The binder covers a mixed surface of the glucitol/sorbitol PTS EIIA protein from Ligilactobacillus equi: a hydrophobic patch formed by strands and a neighbouring helix, bordered by polar loops and acidic helical residues. The binder is a 123-residue nanobody. Nothing here has been made or assayed, so all structures and effects on binding are computed predictions.

Target sequence: MREGEEMLTIEIQSVGPKIKPTKDNFLILFKDDAPDSIKEVALIHNYQGDFPADYLKVGTKISFGQSQYTITKVGDLVTANLNEIGHTVFYFQDVPGDEAIMHNGIYLSPAQTPSLVAGDKIIFH

Starting nanobody: QVQLQESGGGLVQAGGSLRLSCAASERTSSIRSMGWFRQAPGREREFLAQISWRYGTTYYAESVKDRTTISRDNAKNTVYLEMNNLNADDTGIYFCAASFILGVVGAEYYHYWGQGTQVTVSS

This is the structural model for those sequences.
């Protein structure tokens, strides 16, 4: 479907110093116009392009730096929030029951929160 | 800058219900979610429910989901919490909170807080 198109690539500008990868099974993504309080807890990016819905479906591969993941579920607000304000939450956990799905969450397998630094890329294949 | 004001607390008999309101002082485009928390003496704040500000979609803590409803009234900039079948363990201060983030529920991710309203459940 998207073969032959450029990959959707997001460069991480900063990694919030309060991110707790050994305790949290999620990473918050937010654009660089975020308030300072968000910058302390989130991965910050400056991607200016669109997030087309066909990049955001079950089975899509996502790389976080050196680690590769597969989307297992996408909350129904993810596309809107990514396009409006550059914000989503990545969950590195098994998909919960339907009523427990976070609406702004991208669920990923395997259930292993990656370790990231500024300059790493998030790539939607 | 955003002020949140809870109302509706008080004394409630066991088996009864609480219905709380939280009025936001202004419409703000940067708030993405509103939530309700509670705190019993000597305990950490406990997440109860979250609602997306723009879309009205909801999320509940597993421990209370069967008896709790969060809702909102767009025209009044107000968020509501209803909880049924109360017991003594539901006694505490109930807080409304607002966040720039949608999709995380820990208290540290909420940026504006009300003063809280006391709910006391008697037998």
């Amino acid at each position: 479907m998207r073969e032959g198109e450029e990959m959707l690539t997001i460069e991480i500008q900063s990694v919030g110093p309060k991110i707790k990868p050994t305790k949290d099974n999620f990473l918050i993504l937010f654009k660089d116009d975020a308030p300072d309080s968000i910058k302390e807890v989130a991965l910050i990016h400056n991607y200016q392009g669109d997030f087309p819905a066909d990049y955001l479906k079950v089975g899509t591969k996502i790389s976080f730096g050196q680690s590769q993941y597969t989307i297992t579920k996408v909350g129904d607000l993810v596309t809107a929030n990514l396009n409006e304000i550059g914000h989503t939450v990545f969950y590195f956990q098994d998909v919960p029951g339907d009523e427990a799905i976070m609406h702004n969450g991208i669920y990923l397998s395997p259930a292993q929160t990656p370790s990231l630094v500024a300059g790493d890329k998030i790539i939607f294949h | 800058q955003v002020q949140l004001q809870e109302s509706g607390g008080g004394l409630v008999q066991a088996g009864g219900s609480l219905r709380l309101s939280c009025a936001a002082s202004e419409r703000t485009s940067s708030i993405r979610s509103m939530g309700w928390f509670r705190q019993a003496p000597g305990r950490e704040r406990e997440f109860l429910a979250q609602i997306s500000w723009r879309y009205g979609t909801t999320y509940y803590a597993e421990s209370v989901k069967d008896r709790t409803t969060i809702s909102r009234d767009n025209a009044k900039n107000t968020v509501y919490l209803e909880m049924n079948n109360l017991n003594a363990d539901d006694t505490g201060i109930y807080f409304c909170a607002a966040s720039f983030i949608l999709g995380v529920v820990g208290a540290e991710y909420y940026h504006y807080w009300g003063q809280g309203t006391q709910v006391t459940v008697s037998s």

Numbering runs sequentially along each chain and follows no antibody scheme. In the starting model, the binder's CDR3 lies across the hydrophobic patch, which includes target F26, I28, I38, V41 and V89. CDR2 meets target L77, E84 and the stretch from A100 to H103. In CDR1, binder R32 rests on target I85, and framework residue K65 forms a salt bridge with target E99. All mutations are in the binder.

## Variant 1: T28->S

Computed scoring of T28->S against the target places it about level with the starting design. Binder T28 is in CDR1 and has no lasting contact with the target, and neither does the serine. Removing a methyl group away from the interface probably leaves the two surfaces much as they were. The starting design remains the best design so far.

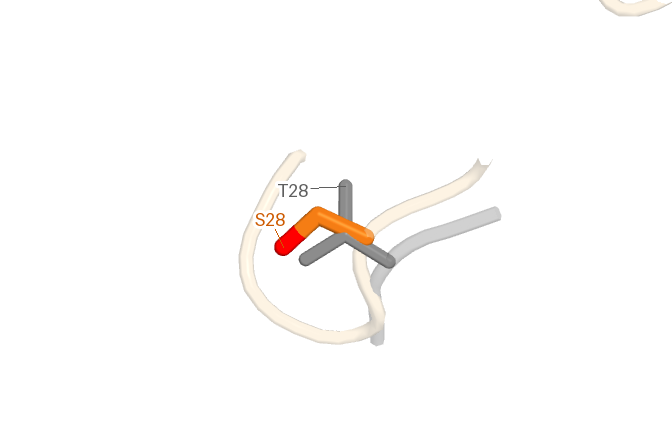
Close-up of T28->S, with the old side chain in gray and the new one in orange; target residues are blue in the close-ups, but none is near enough to be drawn here. Throughout, dashed lines are the polar contacts of just the one model drawn; a bond that most other predictions lack is treated as absent in the text.

## Variant 2: V104->W

With V104->W, predicted affinity for the target falls sharply. Binder V104, in CDR3, sits against target F26, I28 and V89, on the strands of the hydrophobic patch. With tryptophan there, the model cannot place the nanobody with confidence, so no new contacts can be described. A likely explanation is that the rigid indole is too large for a space that suits valine. The mutation is dropped.

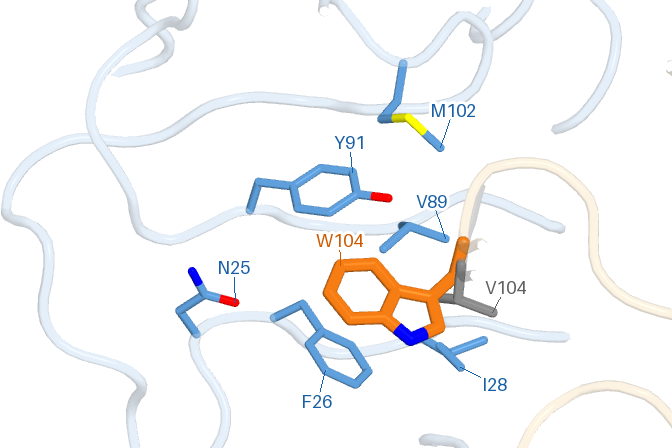
Close-up of V104->W with target N25, F26, I28, V89, Y91 and M102.

## Variant 3: L102->D and V104->A

For this binder, the pairing of L102->D and V104->A is predicted to hinder binding severely. In CDR3, binder L102 lies against target N104 and makes backbone hydrogen bonds to H87 and N104, while binder V104 covers part of the hydrophobic patch. The variant has no reliable bound arrangement. Aspartate may bring a charge that is costly to bury, and alanine may leave a gap, but their effects cannot be separated. Neither is kept.

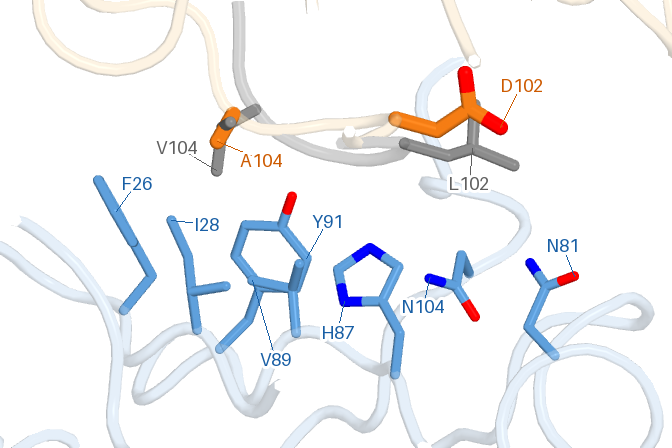
Close-up of L102->D and V104->A with target F26, I28, N81, H87, V89, Y91 and N104.

## Variant 4: I101->A

Modelling puts I101->A roughly even with the best design so far. Binder I101 reaches from CDR3 to target I28, I38 and H87, and alanine retains only H87. Nearby, binder L102 loses its backbone hydrogen bond to target N104, and binder V104 loses touch with target F26 and V89. Such losses would normally be expected to cost something, so the contacts do not explain the neutral result. Isoleucine stays.

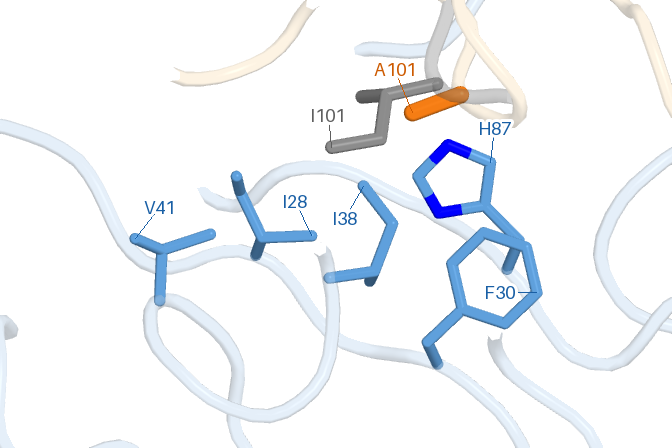
Close-up of I101->A with target I28, F30, I38, V41 and H87.

## Variant 5: F100->Y

After F100->Y, affinity for the target will probably stay about where it is. Binder F100, in CDR3, leans on target P35 in a loop and I38 in the adjoining helix. Tyrosine keeps both contacts, which suggests that the ring does the same job and the hydroxyl adds little. Binder I101 loses contact with target H87, and binder H111 loses its hydrogen bond to target S37, at no evident net cost. The mutation is not carried forward.

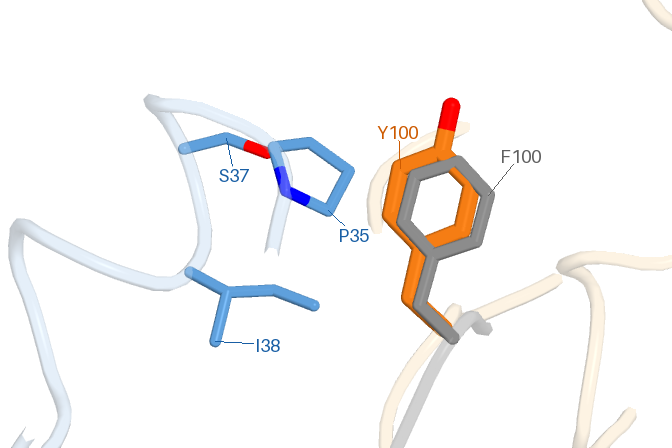
Close-up of F100->Y with target P35, S37 and I38.

## Variant 6: L102->T

In this nanobody, L102->T is expected to hinder binding. Threonine keeps the backbone hydrogen bond to target H87, but a hydrogen bond to target N104 takes the place of leucine's packing and backbone bond to that residue. Binder I101 also gains a contact with target F30. The shorter, polar side chain may fit this spot less well than leucine, and the new interactions apparently do not make up for it. Leucine stays.

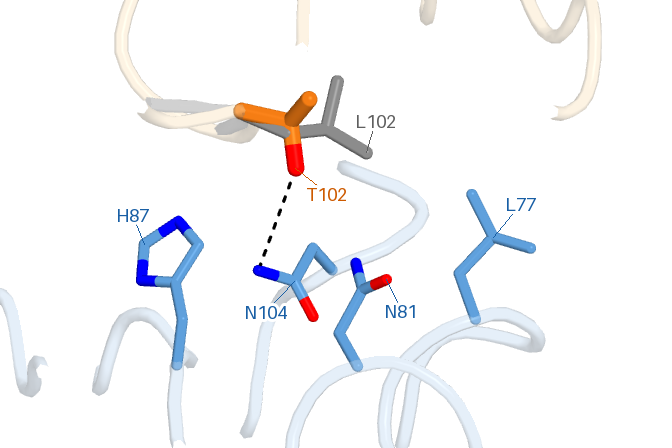
Close-up of L102->T with target L77, N81, H87 and N104.

## Variant 7: L102->F

The calculation places L102->F below the best design so far. Phenylalanine preserves the backbone hydrogen bonds to target H87 and N104, still lies against N104, and extends to L77 and H103. The contacts alone therefore do not account for the decline. The flat ring may be an awkward shape here even though it touches more of the target. It is discarded.

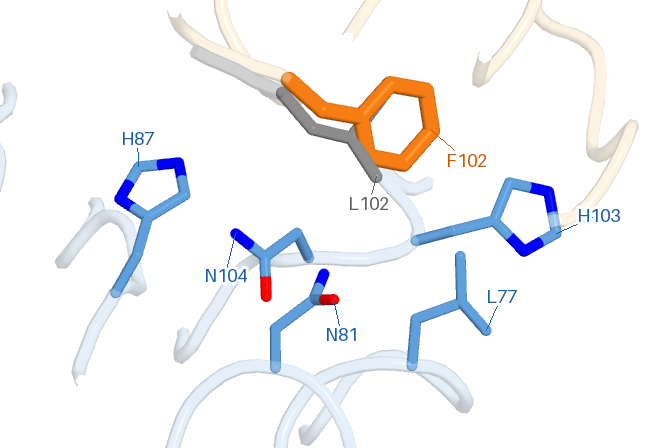
Close-up of L102->F with target L77, N81, H87, H103 and N104.

## Variant 8: F100->Y and Y109->W

When F100->Y is combined with Y109->W, affinity is predicted to drop steeply. Binder F100 normally meets target P35 and I38, and binder Y109, later in CDR3, covers target F26, I28 and V41. The model finds no trustworthy placement for the variant. Since F100->Y alone is about neutral, suspicion falls on the bulkier tryptophan, although it is not tried alone and the combination could be responsible. Both mutations are dropped.

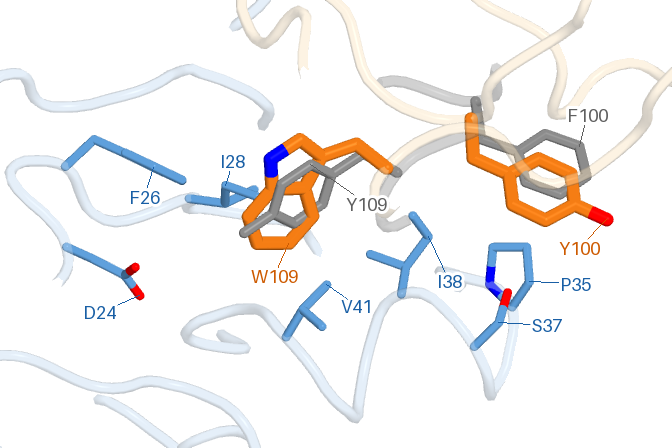
Close-up of F100->Y and Y109->W with target D24, F26, I28, P35, S37, I38 and V41.

## Variant 9: T57->A and H111->Q

Together, T57->A and H111->Q are predicted to help binding. In CDR2, binder T57 touches target L77 and H103, and alanine keeps only H103. In CDR3, binder H111 hydrogen bonds to target S37 and rests on I38, whereas glutamine only grazes them. Binder I101 also loses its contact with target H87.

These changes are all losses, so they do not explain the gain. A smaller residue at 57 might let CDR2 settle more comfortably, or flexible glutamine might be easier to accommodate beside the target helix, but neither mutation can be credited alone. Both are carried forward, and this variant becomes the best design so far.

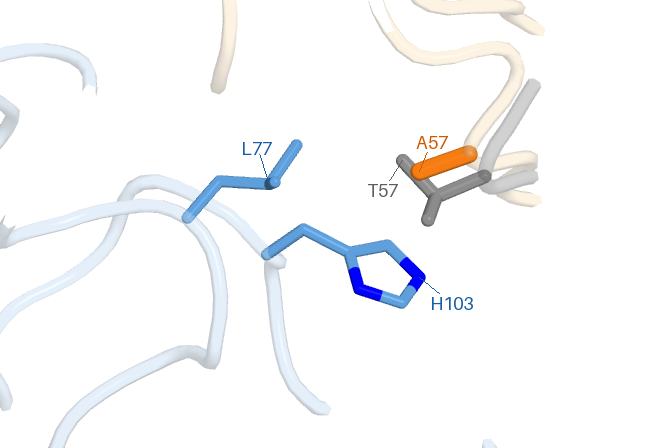
Close-up of T57->A with target L77 and H103.

## Variant 10: V104->L

Computed scoring ranks V104->L behind the best design so far. Leucine keeps valine's contacts with target F26, I28 and V89 and adds Y91, but binder I101 loses its contact with target I28. The longer side chain may nudge the rest of CDR3 out of position. Taken with the tryptophan result, this suggests that the site has little room for anything larger than valine, which is retained.

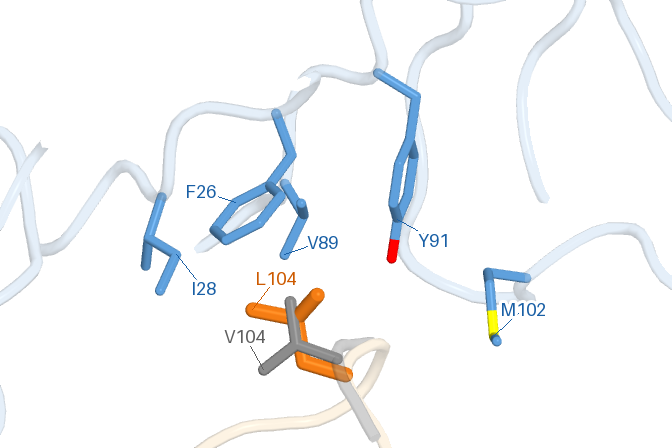
Close-up of V104->L with target F26, I28, V89, Y91 and M102.

## Variant 11: S52->T

With S52->T, affinity for the target will probably decrease. Binder S52, in CDR2, only brushes target L77, and threonine has no persistent target contact. Two backbone hydrogen bonds disappear elsewhere, from binder T58 to target H103 and from binder L102 to target N104. The added methyl group may disturb how CDR2 and CDR3 sit against this target loop, which would let a residue with little direct contact matter. Serine stays.

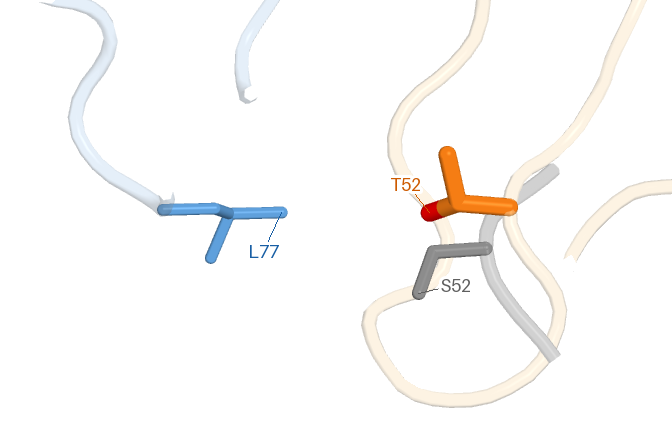
Close-up of S52->T with target L77.

## Variant 12: I101->Y and G103->T

For this binder, I101->Y with G103->T is expected to hinder binding greatly. In the best design so far, binder I101 touches target I28 and I38, and binder G103 makes a backbone hydrogen bond to target Y91. The variant yields no dependable model of the complex. Tyrosine could crowd the patch, and threonine could obstruct a close backbone approach or a turn that glycine permits. Either or both may be responsible, and neither is kept.

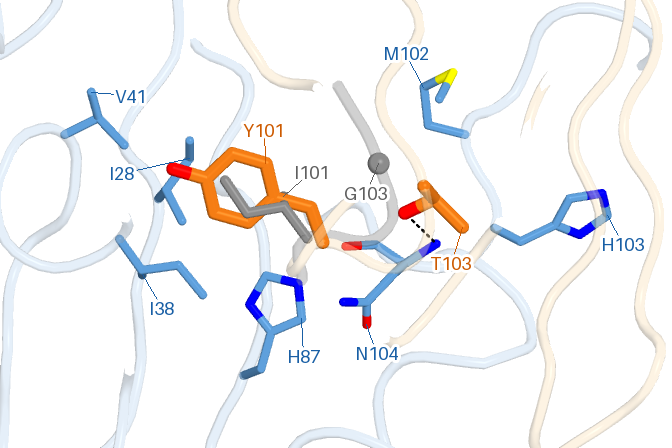
Close-up of I101->Y and G103->T with target I28, I38, V41, H87, M102, H103 and N104.

## Variant 13: Y109->F

The prediction for Y109->F falls short of the best design so far. Phenylalanine covers the same target residues as tyrosine, F26, I28 and V41, so the contacts offer no explanation. The missing hydroxyl may suit the solvent-facing edge of the patch or help hold CDR3 in shape, but no hydrogen bond from it to the target is seen. Tyrosine is retained.

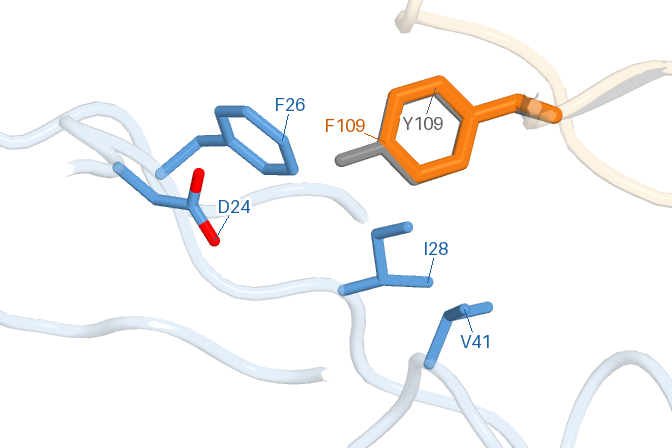
Close-up of Y109->F with target D24, F26, I28 and V41.

## Variant 14: F100->V

Following F100->V, affinity for the target is predicted to increase. Valine still meets target P35 and I38, so these contacts do not require an aromatic ring. Its neighbours also gain: binder I101 now touches target F30 and H87, and binder Q111 settles against target I38. The compact side chain probably lets CDR3 sit closer, an opportunity that the similarly sized phenylalanine and tyrosine would not offer. V100 joins A57 and Q111 in the best design so far.

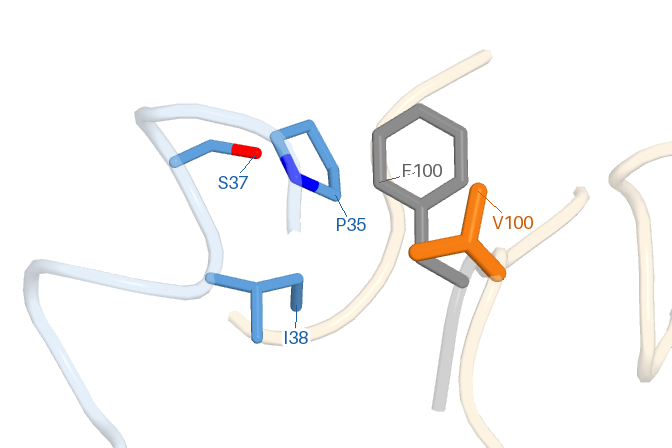
Close-up of F100->V with target P35, S37 and I38.

## Variant 15: L102->V

In the model, L102->V hinders binding. Valine keeps the backbone hydrogen bonds to target H87 and N104 and still lies against N104, so the contacts do not reveal the cause. Threonine, phenylalanine and valine all fare worse than leucine, which suggests that its particular length and branching matter more than hydrophobicity alone. Leucine stays.

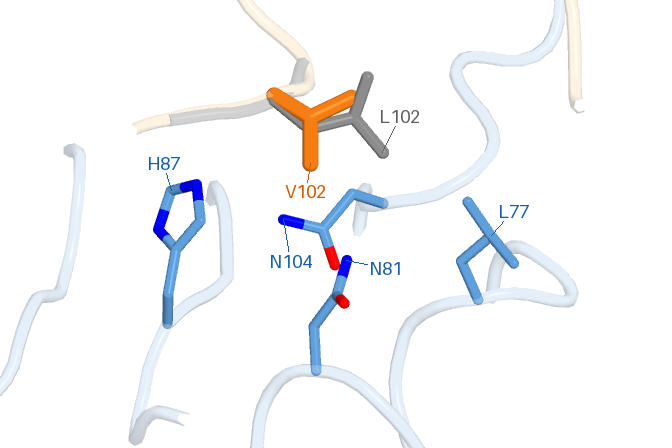
Close-up of L102->V with target L77, N81, H87 and N104.

## Variant 16: R54->K

Computed scoring of R54->K places it above the best design so far. Binder R54, in CDR2, forms a salt bridge with target E84, and lysine preserves it. The gains appear in CDR1, where binder R32 now lies against E84, forms its own salt bridge with it, and hydrogen bonds to target N81. Lysine's smaller charged group may leave room for R32 to share the glutamate. The mutation is kept.

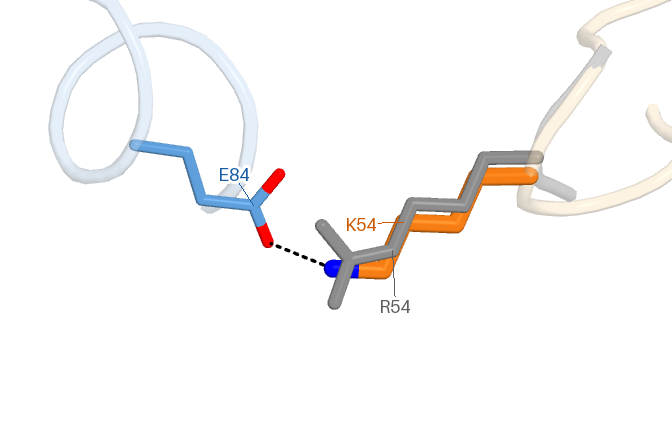
Close-up of R54->K with target E84.

## The overall best design

The best design carries R54->K, T57->A, F100->V and H111->Q. It is predicted to bind far better than the starting nanobody, and its interface is modelled with confidence.

Final sequence: QVQLQESGGGLVQAGGSLRLSCAASERTSSIRSMGWFRQAPGREREFLAQISWKYGATYYAESVKDRTTISRDNAKNTVYLEMNNLNADDTGIYFCAASVILGVVGAEYYQYWGQGTQVTVSS

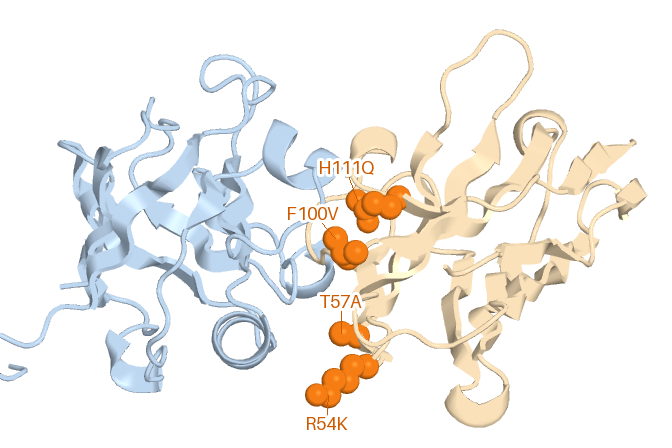
The whole final complex, with the target in pale blue, the binder in pale orange, and side chains that differ from the start as orange spheres.

## What this target wants from a binder

The predictions favor a closely fitted CDR3 over the hydrophobic patch. Binder position 100 does best with compact valine against target P35 and I38. V104 and Y109 share target F26 and I28, with valine preferred to larger residues and tyrosine to phenylalanine. I101 reaches target I28, F30, I38 and H87, although alanine is tolerated in the starting design. Binder L102 and G103 supply backbone hydrogen bonds to target H87, N104 and Y91, and leucine is preferred to each replacement tried.

Around the patch, the models favor positive charge facing the target's glutamates: binder K54 and R32 at E84, and K65 at E99. Binder Y55 and Y59 add aromatic packing, against target L77 and A80 and against A100 and M102 respectively, though neither is varied. Small S52 is preferred to threonine, and A57 and Q111 are supported only as a pair.

The main thing to avoid is added bulk in CDR3, especially at 104. The paired changes that include tryptophan at 109, aspartate at 102 or loss of glycine at 103 also warrant caution. Touching more of the target does not by itself improve predicted binding, and the models favor side chains that leave their neighbours room to engage.